Scientist: The target is the transcriptional repressor MprA from Megamonas, possibly one domain of it: MENNSRKLSDIYFDLFEIMMTYNHKLWRTAALPLPLNHFAVMYYLFEKENTFATVTELAKHLSISKQQMSPIIDKLVKKEFIKKTCLSKDRRYNQISLSEKGRKFLKEHQQSQRLIFMKCTTDLSNSDTEKFDESVQIVKKMMAKIFEDKK

The starting design is a 68-residue minibinder: SSHYTFFFALYRFYAALLRGFAAAYPDNKELQKAVKKYLDATQEEPIDPDKAYKAFKKAFKLYKEIRQ

Predicted complex (target, then binder):
Amino acid sequence: MENNSRKLSDIYFDLFEIMMTYNHKLWRTAALPLPLNHFAVMYYLFEKENTFATVTELAKHLSISKQQMSPIIDKLVKKEFIKKTCLSKDRRYNQISLSEKGRKFLKEHQQSQRLIFMKCTTDLSNSDTEKFDESVQIVKKMMAKIFEDKK
Amino acid sequence: SSHYTFFFALYRFYAALLRGFAAAYPDNKELQKAVKKYLDATQEEPIDPDKAYKAFKKAFKLYKEIRQ
């Protein structure tokens, strides 16, 4: 039991180191055009499709204060990536949604990053690609077994 | 479903990992500084990938040394 737990911990860190090694080569060519928290707001809204969130909901999701969220929202509105709709005089209840410009920006960024990965892996043989896919599927199965079947 | 870009997901994942390292050893000033450097780098516009990677690598190395 103790040896198995230590081995599982080592496997977890080995997965991160493997990703770090390959990710380092990809990171040289892939700058993110917005700060991480700004992207996090946009992706949260993207996943909610045709819905909106309050500043309170966004702050809770990112685990930051409403005070820290305010300048993020202001910048994204200025860039026209999100919209604010005022339902009352109390700004705390403003509704936040992803604009069409914001949605297009996220889709284009997603495609650009996928193309970078494909370019970096162009010379991978068919045999190695099959091994890579198989290994990834096994990891996905193990993660699902650990986290999704328990309750 | 989940359509996060690959690099966004990785940056966010590394932030969560490094926050966990900092929480595990709150009195280790070198680790706290390295983790803070990474988190601050991810708030720049645009994110400099080499700066973020260098900070992550330092924090990860420090954590591994503490565990040994």

How does it sit?

Colleague: All structures and binding changes here are computed, not measured. The binder has three helices. Its first lays Phe7, Phe8 and Tyr11 against a largely hydrophobic target surface including Leu26, Trp27, Leu36 and Phe39. Its third runs past the target's Phe13, Met20 and His24, while a loop reaches target Lys75 and Lys79.

Scientist: What does the binder mutation L17M do?

Colleague: Leu17 rests against the target's Phe16. The swap is predicted to be neutral. Methionine keeps that contact, so either hydrophobic side chain seems to serve. The starting design stays.

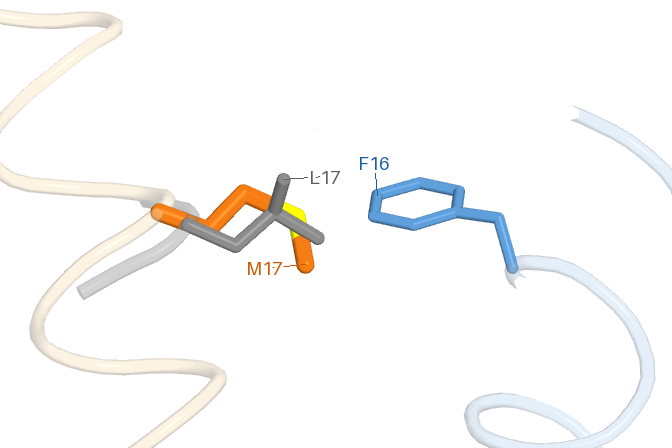
L17M beside target Phe16, with the old side chain gray, the new one orange and target residues blue. The close-ups each come from a single predicted structure, whose polar contacts are dashed; the text follows the consensus of the predictions, so the two can differ.

Scientist: And F56N?

Colleague: Phe56 lies against the target's Met20. This design ranks better and becomes the best design so far. Asn56 hydrogen-bonds to the Met20 backbone and touches target Asn23. The pose also shifts, bringing binder Phe6 and Phe7 onto target Phe117, so the benefit may come from the bond, the repositioning or both.

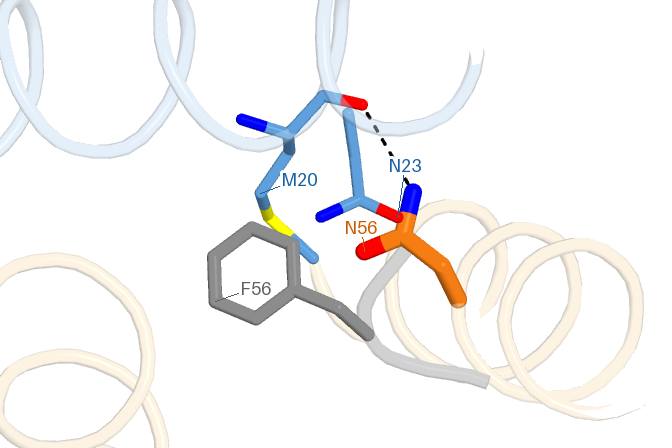
F56N with target Met20 and Asn23.

Scientist: What about adding Q43E and A52I?

Colleague: Gln43 hydrogen-bonds to the target's Asn37, and Ala52 touches its Trp27. The pair is predicted to stabilize the complex, and both are kept. Glu43 retains the bonds and adds contact with target Leu36, while Ile52 offers Trp27 a larger hydrophobic surface. Either could be responsible.

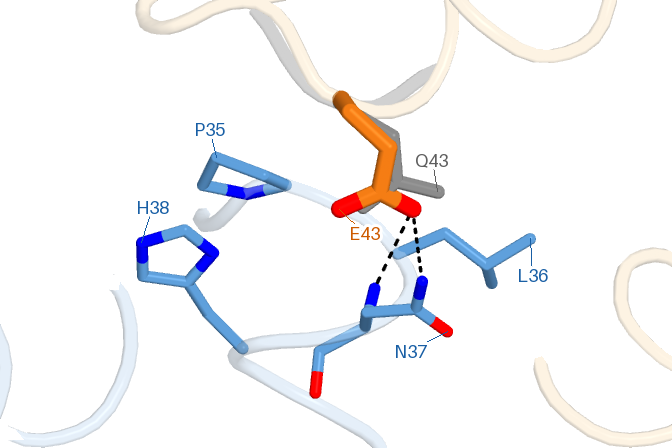
Q43E with target Pro35, Leu36, Asn37 and His38.

Scientist: How does Y11E fare?

Colleague: Tyr11 sits among the target's Leu26, Trp27 and Leu32, hydrogen-bonding to the nearby backbone. The design ranks about the same, so tyrosine stays. Glutamate bonds to target Asn23 and Trp27, which may compensate for losing the ring.

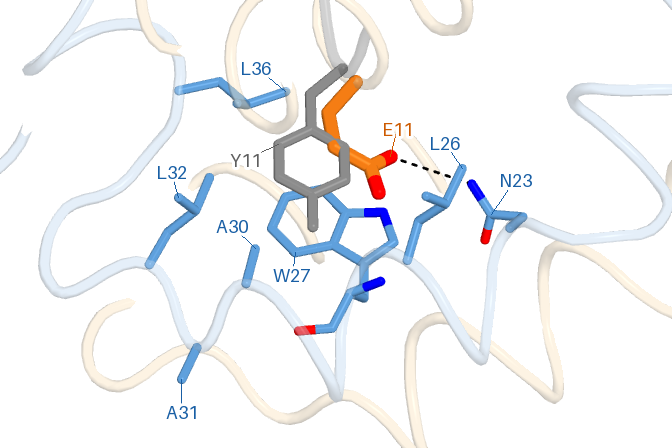
Y11E with target Asn23, Leu26, Trp27 and Leu32.

Scientist: What happens with F8V?

Colleague: Phe8 contacts the target's Leu32, Leu36, Phe39, Ala40 and Tyr43. Affinity is expected to stay about level, and the mutation is not kept. Valine reaches only Leu32 and Phe39 of these, suggesting that the ring contributes less than its broad contact implies.

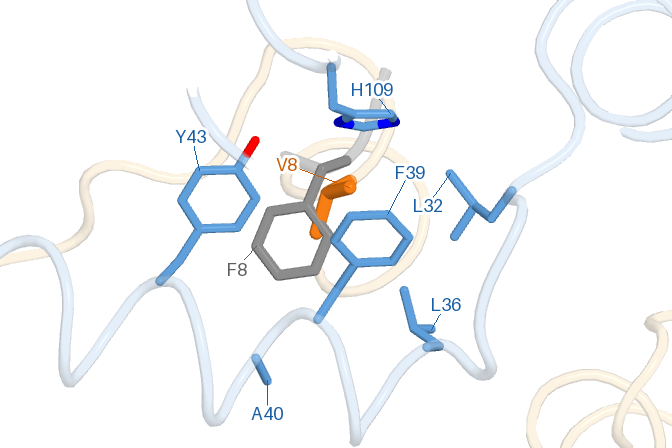
F8V with target Leu32, Leu36, Phe39 and Tyr43.

Scientist: And T42F with A59I?

Colleague: Thr42 touches the target's Trp27 and shares a backbone hydrogen bond with its Leu36, while Ala59 grazes its Met20. The pair is predicted to be strongly deleterious and is dropped. Phe42 adds target Leu32, and Ile59 settles against Met20, but binder Phe8 loses target Leu36 and binder Tyr11 loses target Leu26. Extra bulk at either site may disturb the first helix's fit.

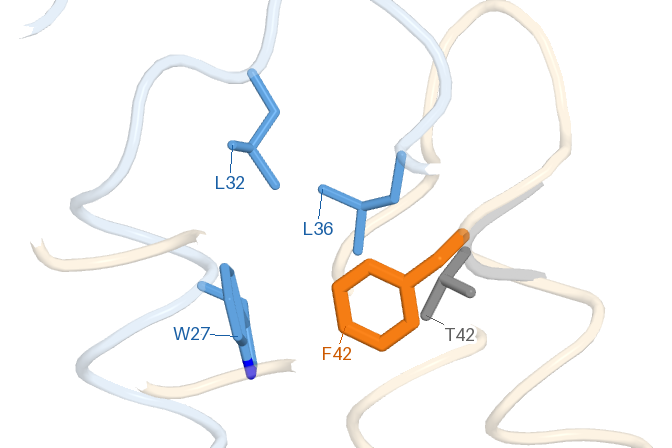
T42F with target Trp27, Leu32 and Leu36.

Scientist: What about F8E?

Colleague: Phe8 still occupies the patch around the target's Phe39 and Tyr43. This mutation is expected to enhance affinity and is carried forward. Glutamate keeps much of the packing and hydrogen-bonds to target Tyr43 and His109. Since valine makes little difference here, the gain probably comes from satisfying those polar partners.

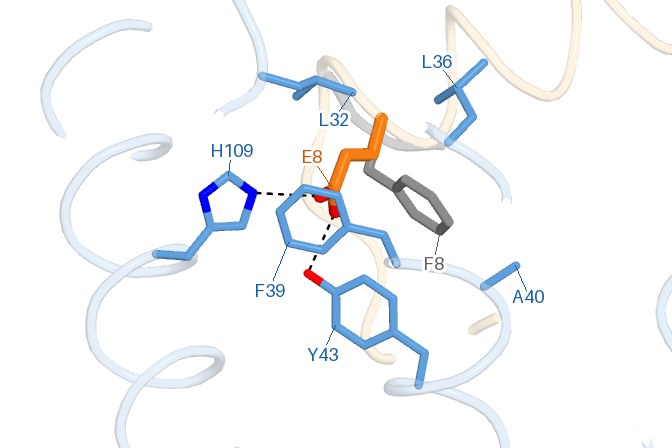
F8E with target Leu32, Phe39, Tyr43 and His109.

Scientist: How about Y11F together with Y53E?

Colleague: Tyr11 bonds to the target backbone at Leu26, Trp27 and Ala30, and Tyr53 leans on target His24. This design ranks far better, making it the best design so far. Phe11 gives up those bonds but nestles among the same residues and target Leu32 and Leu36. Glu53 keeps the His24 contact and forms a salt bridge with target Arg28. Removing a hydroxyl from greasy surroundings and pairing charges could each help, but their effects aren't separated.

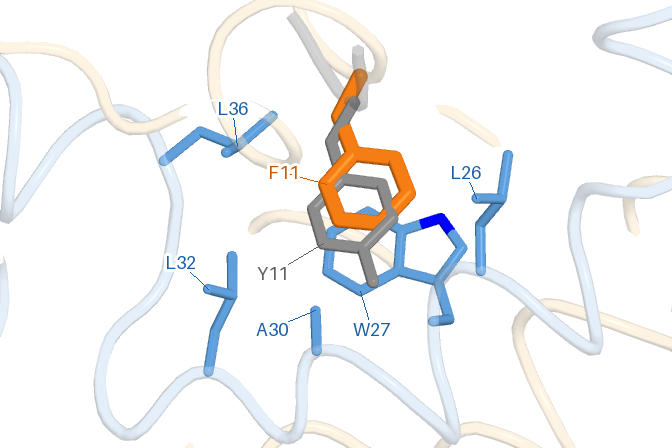
Y11F with target Leu26, Trp27, Ala30, Leu32 and Leu36.

Scientist: What do R12M and E45D do?

Colleague: Arg12 only brushes the target, while Glu45 touches its Pro35 and pairs with its Lys79. Together they are predicted to be neutral, and neither is kept. Met12 remains peripheral, and Asp45 pairs with target Lys75 instead, apparently trading one salt bridge for a comparable one.

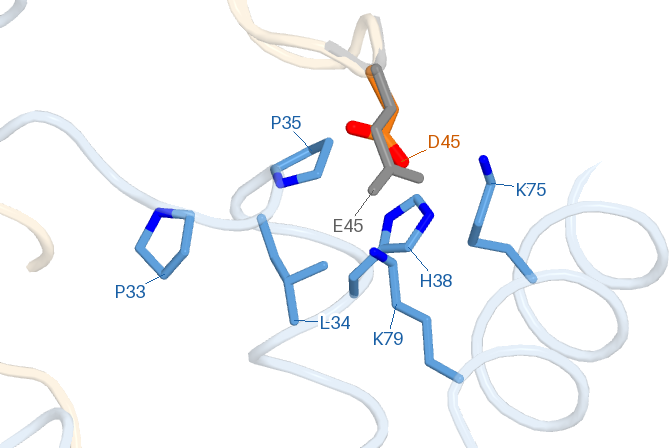
E45D with target Pro35, Lys75 and Lys79.

Scientist: And L17M combined with N56W?

Colleague: Leu17 now touches the target's Tyr12 and Phe16, and Asn56 bonds to its Met20 backbone. The result is expected to be a much weaker binder and is set aside. Met17 retains only Phe16. Trp56 keeps the bond and presses against target Met20, Asn23 and His24. L17M alone is neutral in the starting design, so tryptophan's bulk is the likelier cause, though the background differs.

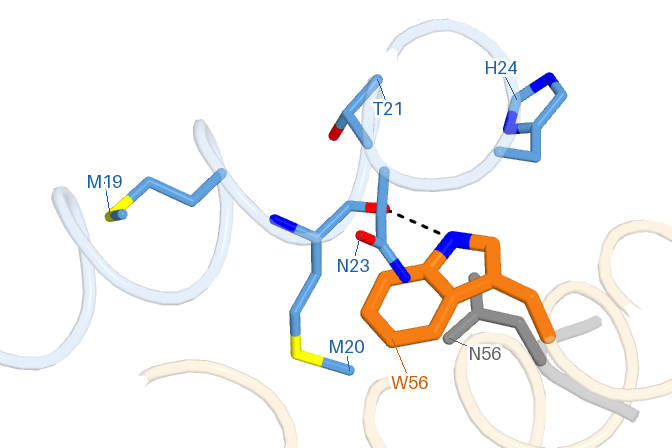
N56W with target Met20, Asn23 and His24.

Scientist: What about F7S with L17V?

Colleague: Phe7 spans the target's Leu26, Thr29, Ala30, Ile116 and Phe117, and Leu17 meets its Tyr12 and Phe16. This design ranks worse and is dropped. Ser7 hardly reaches the target, and Val17 loses Tyr12. Reduced hydrophobic packing at either position could explain it.

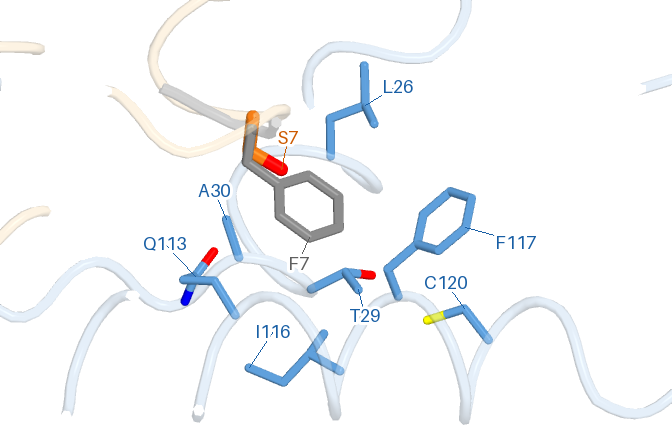
F7S with target Leu26, Thr29, Ala30, Ile116 and Phe117.

Scientist: And F7V with N56Y?

Colleague: Phe7 fills that same site, and Asn56 sits by the target's Met20 and Asn23. The pair is predicted to destabilize the complex greatly, so neither is kept. Val7 touches only target Trp27 and Ala30, while Tyr56 keeps the backbone bond but loses Asn23. An underfilled site, crowding at binder position 56 or both may be responsible.

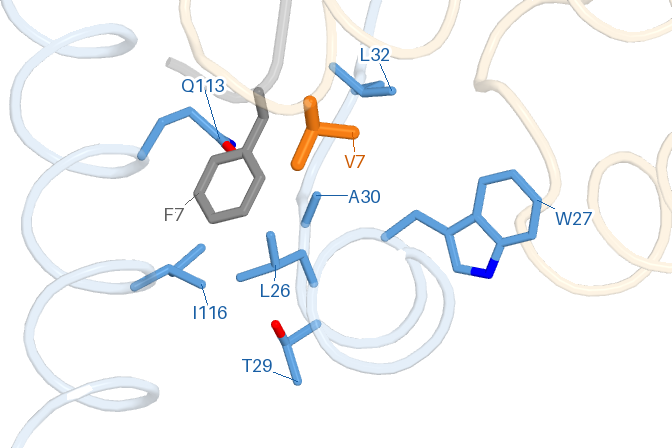
F7V with target Leu26, Trp27, Ala30 and Ile116.

Scientist: How do T42V and F60Y fare?

Colleague: Thr42 contacts the target's Trp27, and Phe60 its Met20. Predicted affinity is essentially unchanged, and the best design so far stands. Both contacts survive these conservative swaps. Tyr60 adds a hydrogen bond to target Thr21, perhaps merely replacing one to water.

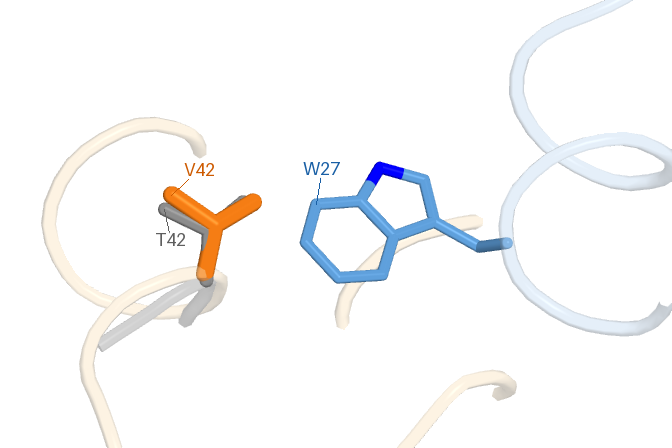
T42V with target Trp27.

Scientist: What does F11M do?

Colleague: Phe11 lies among the target's Leu26, Trp27, Ala30, Leu32 and Leu36. The mutation is predicted to be neutral, so phenylalanine stays. Methionine reaches all but Ala30, suggesting that a flexible hydrophobic chain can stand in for the ring.

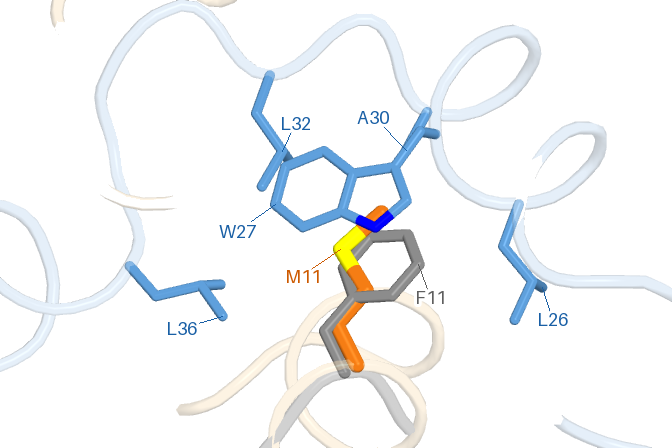
F11M with target Leu26, Trp27, Ala30, Leu32 and Leu36.

Scientist: And E8K with R67K?

Colleague: Glu8 hydrogen-bonds to the target's Tyr43 and His109, and Arg67 touches its Phe13. The pair is expected to reduce affinity sharply and is discarded. Lys8 loses both bonds and touches only Tyr43, whereas Lys67 keeps its contact. Binder His3 also loses its hold on target Tyr43, Phe46 and Gln110. The charge reversal is a plausible cause, but no design isolates it.

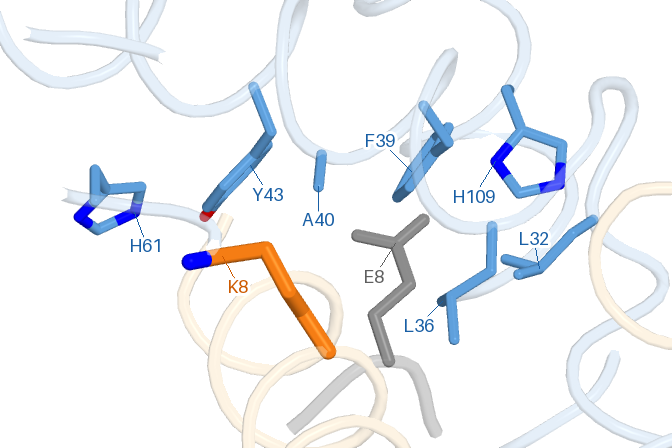
E8K with target Leu32, Phe39, Tyr43 and His109.

Scientist: What about F21M?

Colleague: Phe21 rests on the target's Phe16. The design ranks about level and is not adopted. Methionine preserves the contact, which apparently needs no aromatic ring from the binder.

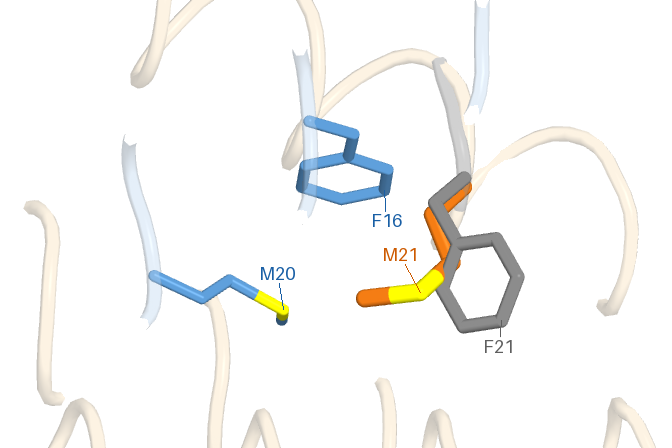
F21M with target Phe16 and Met20.

Scientist: Which design is best overall?

Colleague: The one carrying F8E, Y11F, Q43E, A52I, Y53E and F56N: SSHYTFFEALFRFYAALLRGFAAAYPDNKELQKAVKKYLDATEEEPIDPDKIEKANKKAFKLYKEIRQ

It ranks far better than the start, and its interface is predicted with confidence.

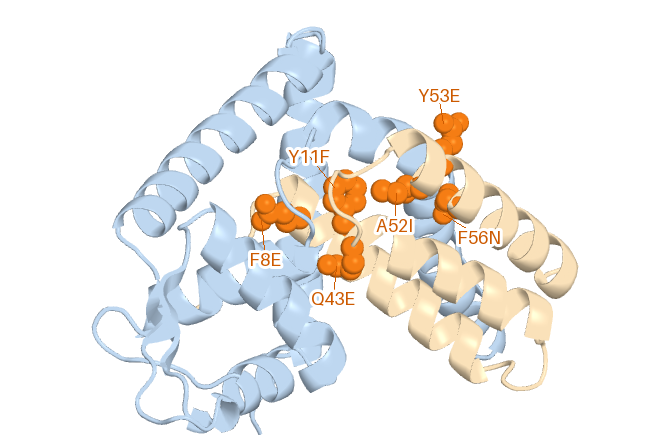
The final complex, with the target pale blue, the binder pale orange and side chains that differ from the start as orange spheres.

Scientist: So what does this target want from a binder?

Colleague: The predictions favor a hydrophobic center with well-placed polar groups around it. Binder Phe7 reaches from target Leu26 to Phe117, and phenylalanine or methionine at binder position 11 covers target Trp27 and Leu32. Binder positions 17 and 21 cover target Phe16, and each tolerates methionine.

Among polar residues, the clearest preferences are binder Glu8, bonding to target Tyr43 and His109, and a compact Asn56, bonding to the target's Met20 backbone. The predictions also favor binder Glu43 by target Asn37, Ile52 on target Trp27 and Glu53 by target Arg28, though these, like Phe11, show their gains only in pairs.

They disfavor designs with a small residue at binder position 7, lysine at 8, a large aromatic at 56, or added bulk at 42 and 59 together. Most of those warnings rest on paired mutations, with the one at position 56 best supported.